The site considered here, on a Gcp-like domain-containing protein from a Kiritimatiellia bacterium, poses a mixed chemical problem. Nonpolar side chains lie among charged residues and backbone polar groups, so a binder must cover the former without stranding the latter away from water or a hydrogen-bond partner.

Target sequence: MKTLYLERSVSSARDGGWVEDIDVSDVELIVVGTGPGSFAGVRAAIAFAQGCSVGNGCEVLALPSPCAIAGEMGFSPSEAYPEGEILAVVGDARRGKRWICIFSGKRGPVEVFQVSQGEVEGAVPKGAKVVSPDDARLAQELKEAFGKNYLGLKSPTSEGLRLYAQSDSSALLSDVRPIYLNPAVRD

Starting nanobody (VHH) sequence: EVQLVESGGGLVQAGGSLRLSCAASGSISRVVSMRWYRQAPGKQRELVASIYILDITEYVDSVKGRFTISRDNAENTLYLQMNSLKPEDTAVYYCWDLLASGSDESYWGQGTQVTVSS

All structures and binding effects come from computational assessment of modelled interfaces, not from measurement. Numbering is sequential along each chain, and mutations always refer to the binder. The starting nanobody is the first current lead.

## Mutant 1: E58->M

E58, in CDR2, lies against target P125 and K126 and hydrogen-bonds to the K126 backbone. According to the prediction, E58->M makes the binder worse at holding the target. Methionine touches both residues but cannot form the hydrogen bond, which suggests that a polar tip matters here.

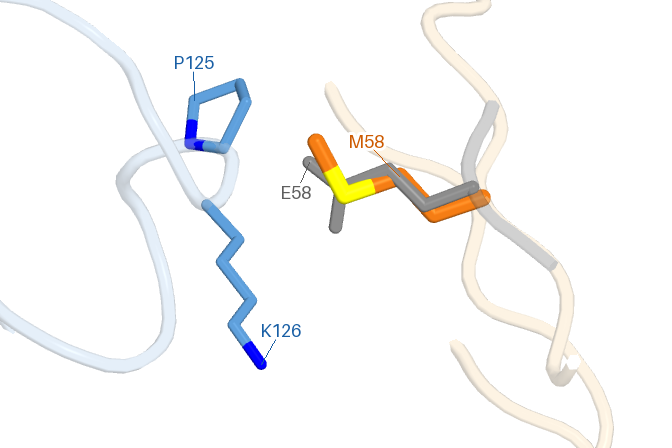
E58->M beside target P125 and K126, with the old side chain gray, the new one orange and target residues blue. The close-ups each come from a single predicted structure, whose polar contacts are dashed; the text counts only contacts that most of the models share.

## Mutant 2: R35->K + D55->M + E58->K

R35 grazes target G122, D55 has no steady partner, and E58 engages target P125 and K126. The computed call is far worse. No reliable pose emerges, so the loss cannot be apportioned, although a lysine at 58 might be repelled by target K126.

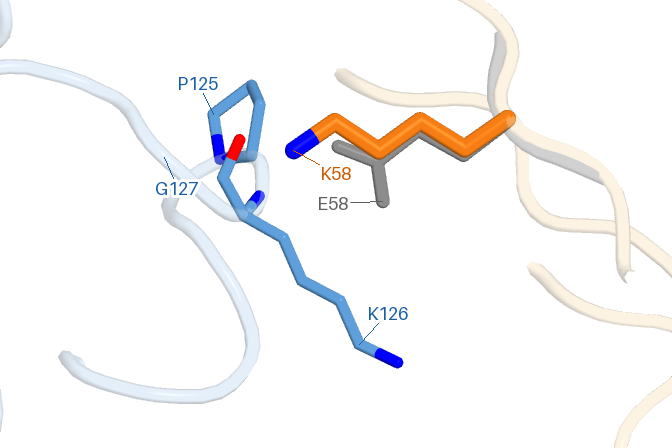
E58->K, laid onto the lead's pose, with target P125, K126 and G127.

## Mutant 3: S33->Y + Y52->L + L54->G

S33 hydrogen-bonds to the target G122 backbone, Y52 covers target A123, V124 and P125, and L54 meets target I102. Were the binder to take on these mutations, the predicted result would be a large loss of binding. Its placement becomes uncertain. Shrinking the CDR2 side chains and adding bulk at 33 could each contribute.

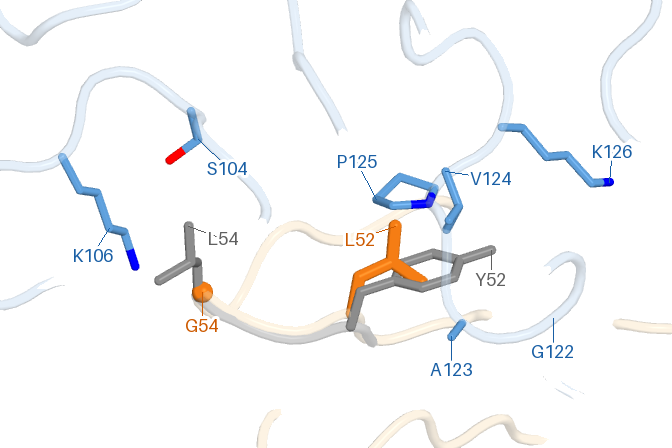
Y52->L + L54->G, laid onto the lead's pose, with target S104, K106 and G122 through K126.

## Mutant 4: G102->P

G102, in CDR3, makes no lasting target contact. With G102->P, the binder is expected to bind much less strongly. Proline finds no partner either, so the contacts do not explain the loss.

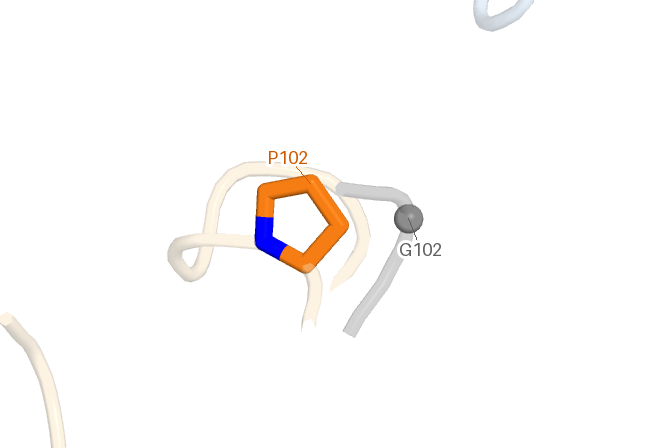
G102->P, with the old binder laid onto the new pose and no target residue close enough to draw.

## Mutant 5: R30->M

R30, in CDR1, only brushes target F113. Introduced into the binder, R30->M gives a predicted affinity that is severely compromised. Methionine makes no steady contact. Losing so slight a touch hardly explains the effect, and the missing positive charge may matter more.

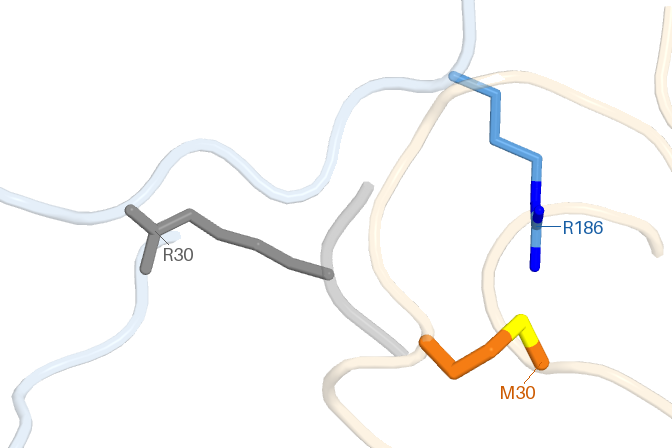
R30->M with target R186, the old binder laid onto the new pose.

## Mutant 6: L54->F + L99->V

L54 rests on target I102, while L99 skims target V115 and E119. According to the prediction, the pair makes the binder far worse at holding the target. The complex cannot be modelled with confidence, leaving the cause unresolved.

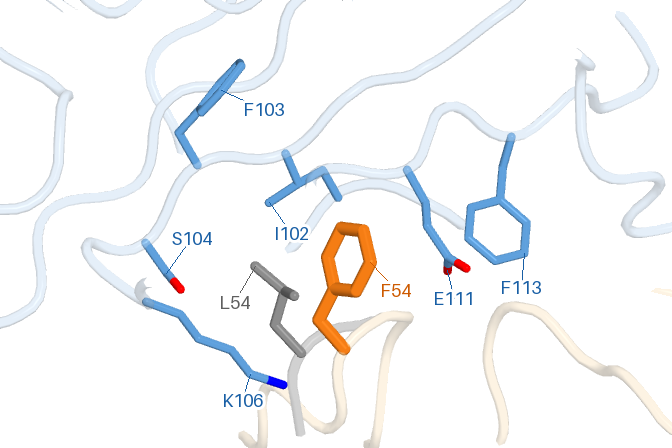
L54->F among target I102, F103, S104, K106, E111 and F113.

## Mutant 7: I53->E + L54->Y + L98->I

I53 contacts target F113, L54 target I102, and L98 target E119, G122 and A123. For this combination, the computed call is far worse. No dependable binding mode is found. A carboxylate facing target F113 is a plausible liability, but its effect is not isolated.

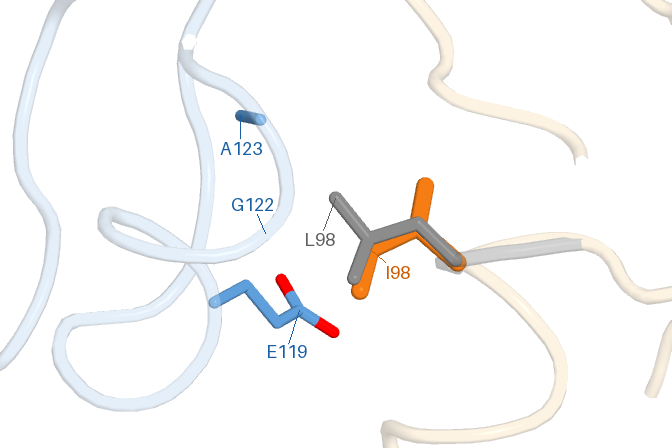
L98->I, laid onto the lead's pose, with target E119, G122 and A123.

## Mutant 8: L54->N

L54 makes a nonpolar contact with target I102. Were the binder to take on L54->N, the modelled result would be a loss of binding. Asparagine instead hydrogen-bonds to that residue's backbone, which apparently does not repay the lost hydrophobic packing.

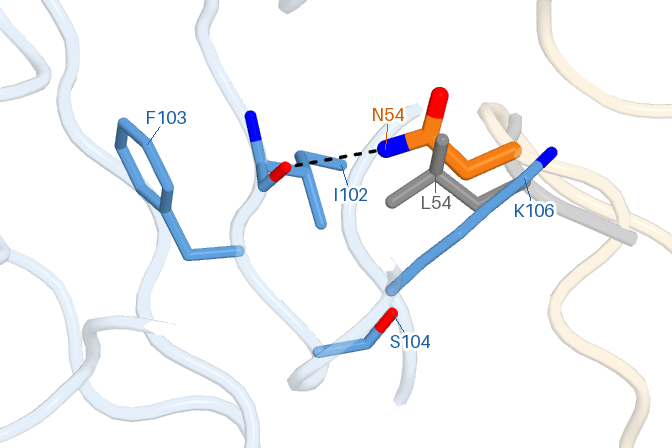
L54->N with target I102, F103, S104 and K106.

## Mutant 9: L99->V + S103->D

In CDR3, L99 lightly touches target V115 and E119, and S103 has no regular partner. With both mutations, the binder is predicted to bind more strongly, and this mutant becomes the current lead. Neither new residue holds the target steadily, but the pose shifts. Binder E105 gains a salt bridge to target K97, packing against V115 and a hydrogen bond to the S116 backbone. The benefit seems indirect and cannot be assigned to either mutation.

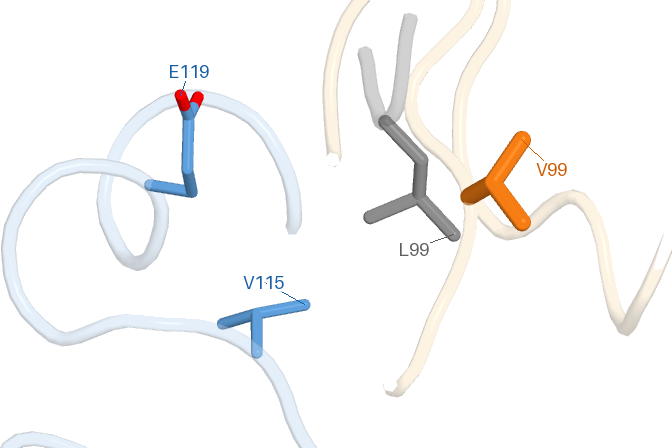
L99->V with target V115 and E119.

## Mutant 10: D104->G

D104 has no stable target contact. Introduced into the current lead, D104->G gives an improved predicted affinity and is carried forward. The glycine backbone hydrogen-bonds to target S116, including a main-chain pairing. Binder W96, L98 and S106 gain contacts with target G122, V115 and E119, respectively. In exchange, L98 leaves target G122, and E105 loses its salt bridge and its packing on target V115. Glycine's flexibility probably lets CDR3 settle along the target strand.

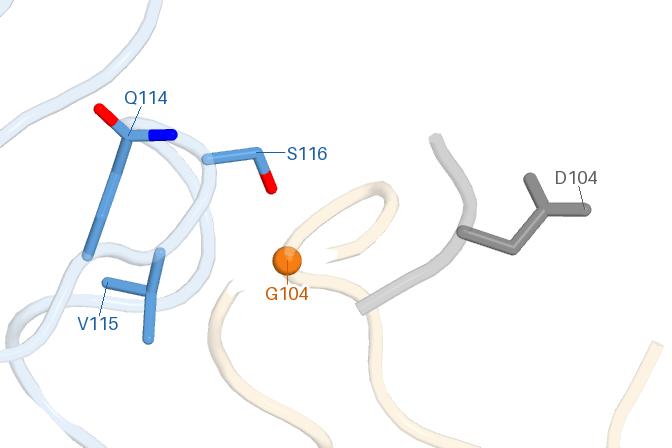
D104->G with target Q114, V115 and S116, the old binder laid onto the new pose.

## Mutant 11: D55->K + S106->T

D55 lacks a steady partner, whereas S106 hydrogen-bonds to target E119 through backbone and side chain. According to the prediction, these mutations weaken the binder's hold. K55 stays unengaged, T106 merely rests against E119, and binder G104 loses its main-chain pairing with target S116. The branched threonine may displace CDR3, though the charge reversal could also contribute.

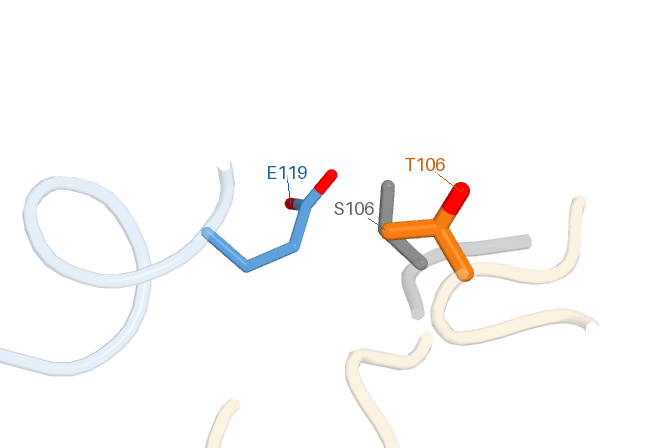
S106->T with target E119.

## Mutant 12: G102->P

In the current lead, G102 just reaches target K97. The computed call for G102->P is no appreciable difference, and the mutation is not kept. Proline retains that marginal contact, while binder S101 gains hydrogen bonds and packing with target Q114. The contrast with mutant 4 suggests that the altered CDR3 now accommodates proline's restricted backbone.

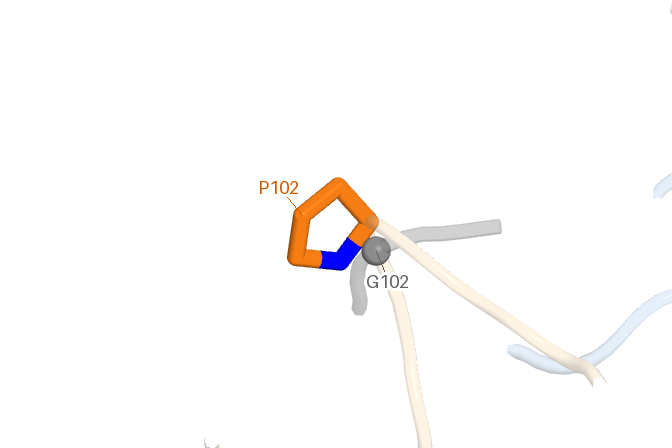
G102->P, with no target residue near enough to draw.

## Mutant 13: L54->F + I56->T

L54 sits against target I102, and I56 against target I86 and P125. Were the binder to adopt both mutations, a loss of binding would be expected. F54 additionally reaches target S104 and K106, but T56 scarcely touches I86, and both it and binder E58 lose target P125. Reduced nonpolar cover at 56 may outweigh anything the ring adds.

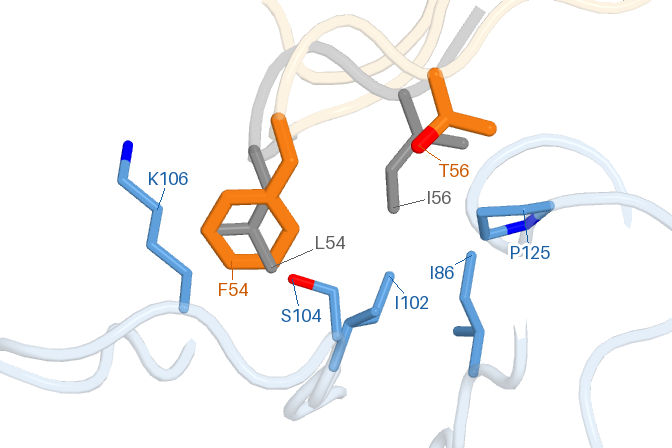
L54->F + I56->T with target I86, I102, S104, K106 and P125.

## Mutant 14: E58->D + G104->D + E105->S

E58 engages target P125 and K126. G104 and E105 hydrogen-bond to target S116, with E105 near the like-charged target E119. So mutated, the binder is predicted to bind less strongly. The shorter D58 keeps only its packing on K126, and D104 loses the glycine's bonds, while S105 still bonds to S116 and lies against E119. The losses at 58 and 104 are likely causes, consistent with mutants 1 and 10.

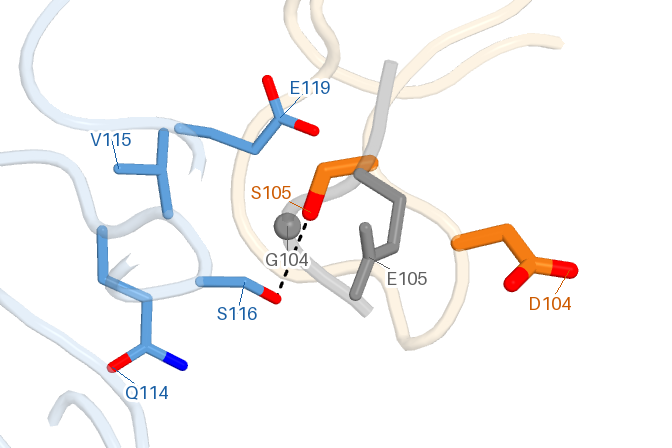
G104->D + E105->S with target Q114, V115, S116 and E119.

## Mutant 15: I53->F

I53 now nestles among target I102, E111 and F113. Introduced into the binder, I53->F gives a compromised computed affinity. The ring keeps E111 and F113 but loses I102, suggesting that shape counts for more than hydrophobic bulk.

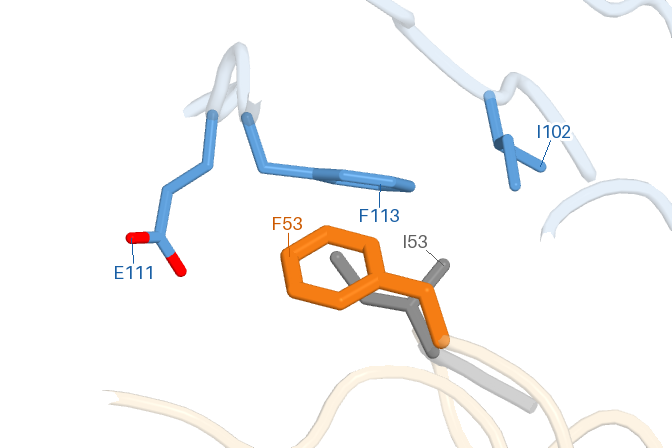
I53->F with target I102, E111 and F113.

## Mutant 16: Y52->F + I53->L + E105->S

Y52 covers target A123 through P125, I53 touches target I102, E111 and F113, and E105 bonds to target S116. According to the prediction, this set makes the binder worse at holding the target. F52 preserves the tyrosine's contacts, but L53 keeps only F113 and S105 merely grazes target E119. The latter two changes are the likelier causes.

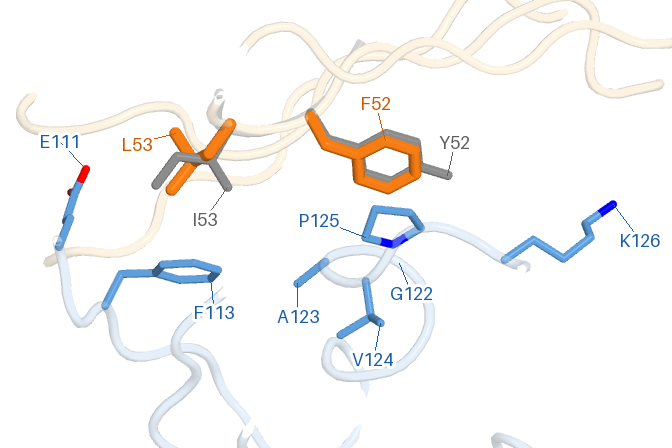
Y52->F + I53->L with target E111, F113 and G122 through K126.

## Mutant 17: S33->A + E58->Q + G102->P

S33 bonds to the target G122 backbone, E58 engages target P125 and K126, and G102 brushes target K97. The computed call is better, and all three mutations enter the current lead. A33 gives up its hydrogen bond, Q58 keeps the glutamate's contacts without its charge, and P102 still grazes K97. Binder R35 settles against target G122, and S101 hydrogen-bonds to target Q114. Proline alone is neutral in mutant 12, so the gain probably involves the other mutations.

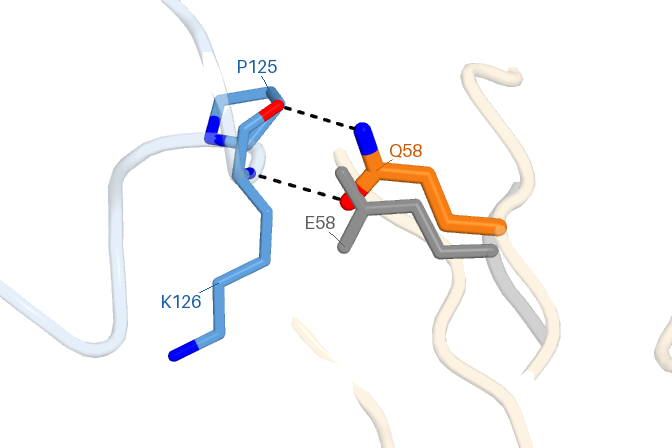
E58->Q with target P125 and K126.

## Mutant 18: Q58->Y + L98->W

Q58 contacts target P125 and K126, bonding to the latter's backbone, and L98 lies among target V115, E119 and A123. With both aromatic replacements, the binder is expected to bind far less strongly. No trustworthy pose results, perhaps because one or both rings are too large.

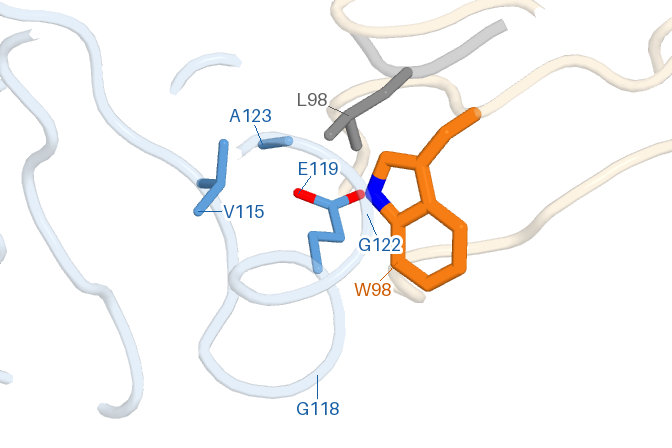
L98->W with target V115, G118, E119, G122 and A123.

## The resulting design

The overall best is mutant 17, which carries S33->A + E58->Q + L99->V + G102->P + S103->D + D104->G. It is predicted to bind far better than the starting nanobody, with a confidently modelled interface.

Final sequence: EVQLVESGGGLVQAGGSLRLSCAASGSISRVVAMRWYRQAPGKQRELVASIYILDITQYVDSVKGRFTISRDNAENTLYLQMNSLKPEDTAVYYCWDLVASPDGESYWGQGTQVTVSS

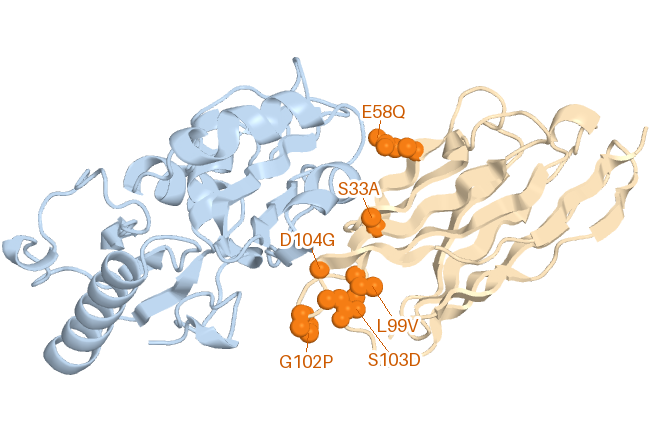
The final complex, with the target pale blue, the binder pale orange and side chains that differ from the start as orange spheres.

## What the predictions favor

In CDR2, the predictions favor closely fitted nonpolar side chains: an aromatic ring at 52 over target A123 through P125, isoleucine at 53 against target I102 and F113, leucine at 54 on target I102, and isoleucine at 56 on target I86 and P125. Position 58 suits a polar side chain, such as glutamine, long enough to bond to the target K126 backbone. In CDR1, arginine is favored at 30, where the final model shows a salt bridge to target E111.

In CDR3, they favor leucine at 98 for packing, followed by small residues that hydrogen-bond through their backbones: S101 to target Q114, G104 to target S116 and S106 to target E119. Proline at 102 is tolerated only after the neighboring residues change.

Single mutations argue against methionine at 30 or 58, phenylalanine at 53, asparagine at 54 and aspartate at 104. Combined mutations suggest, less certainly, avoiding aromatic bulk at 54, 58 and 98, and threonine at 56 and 106.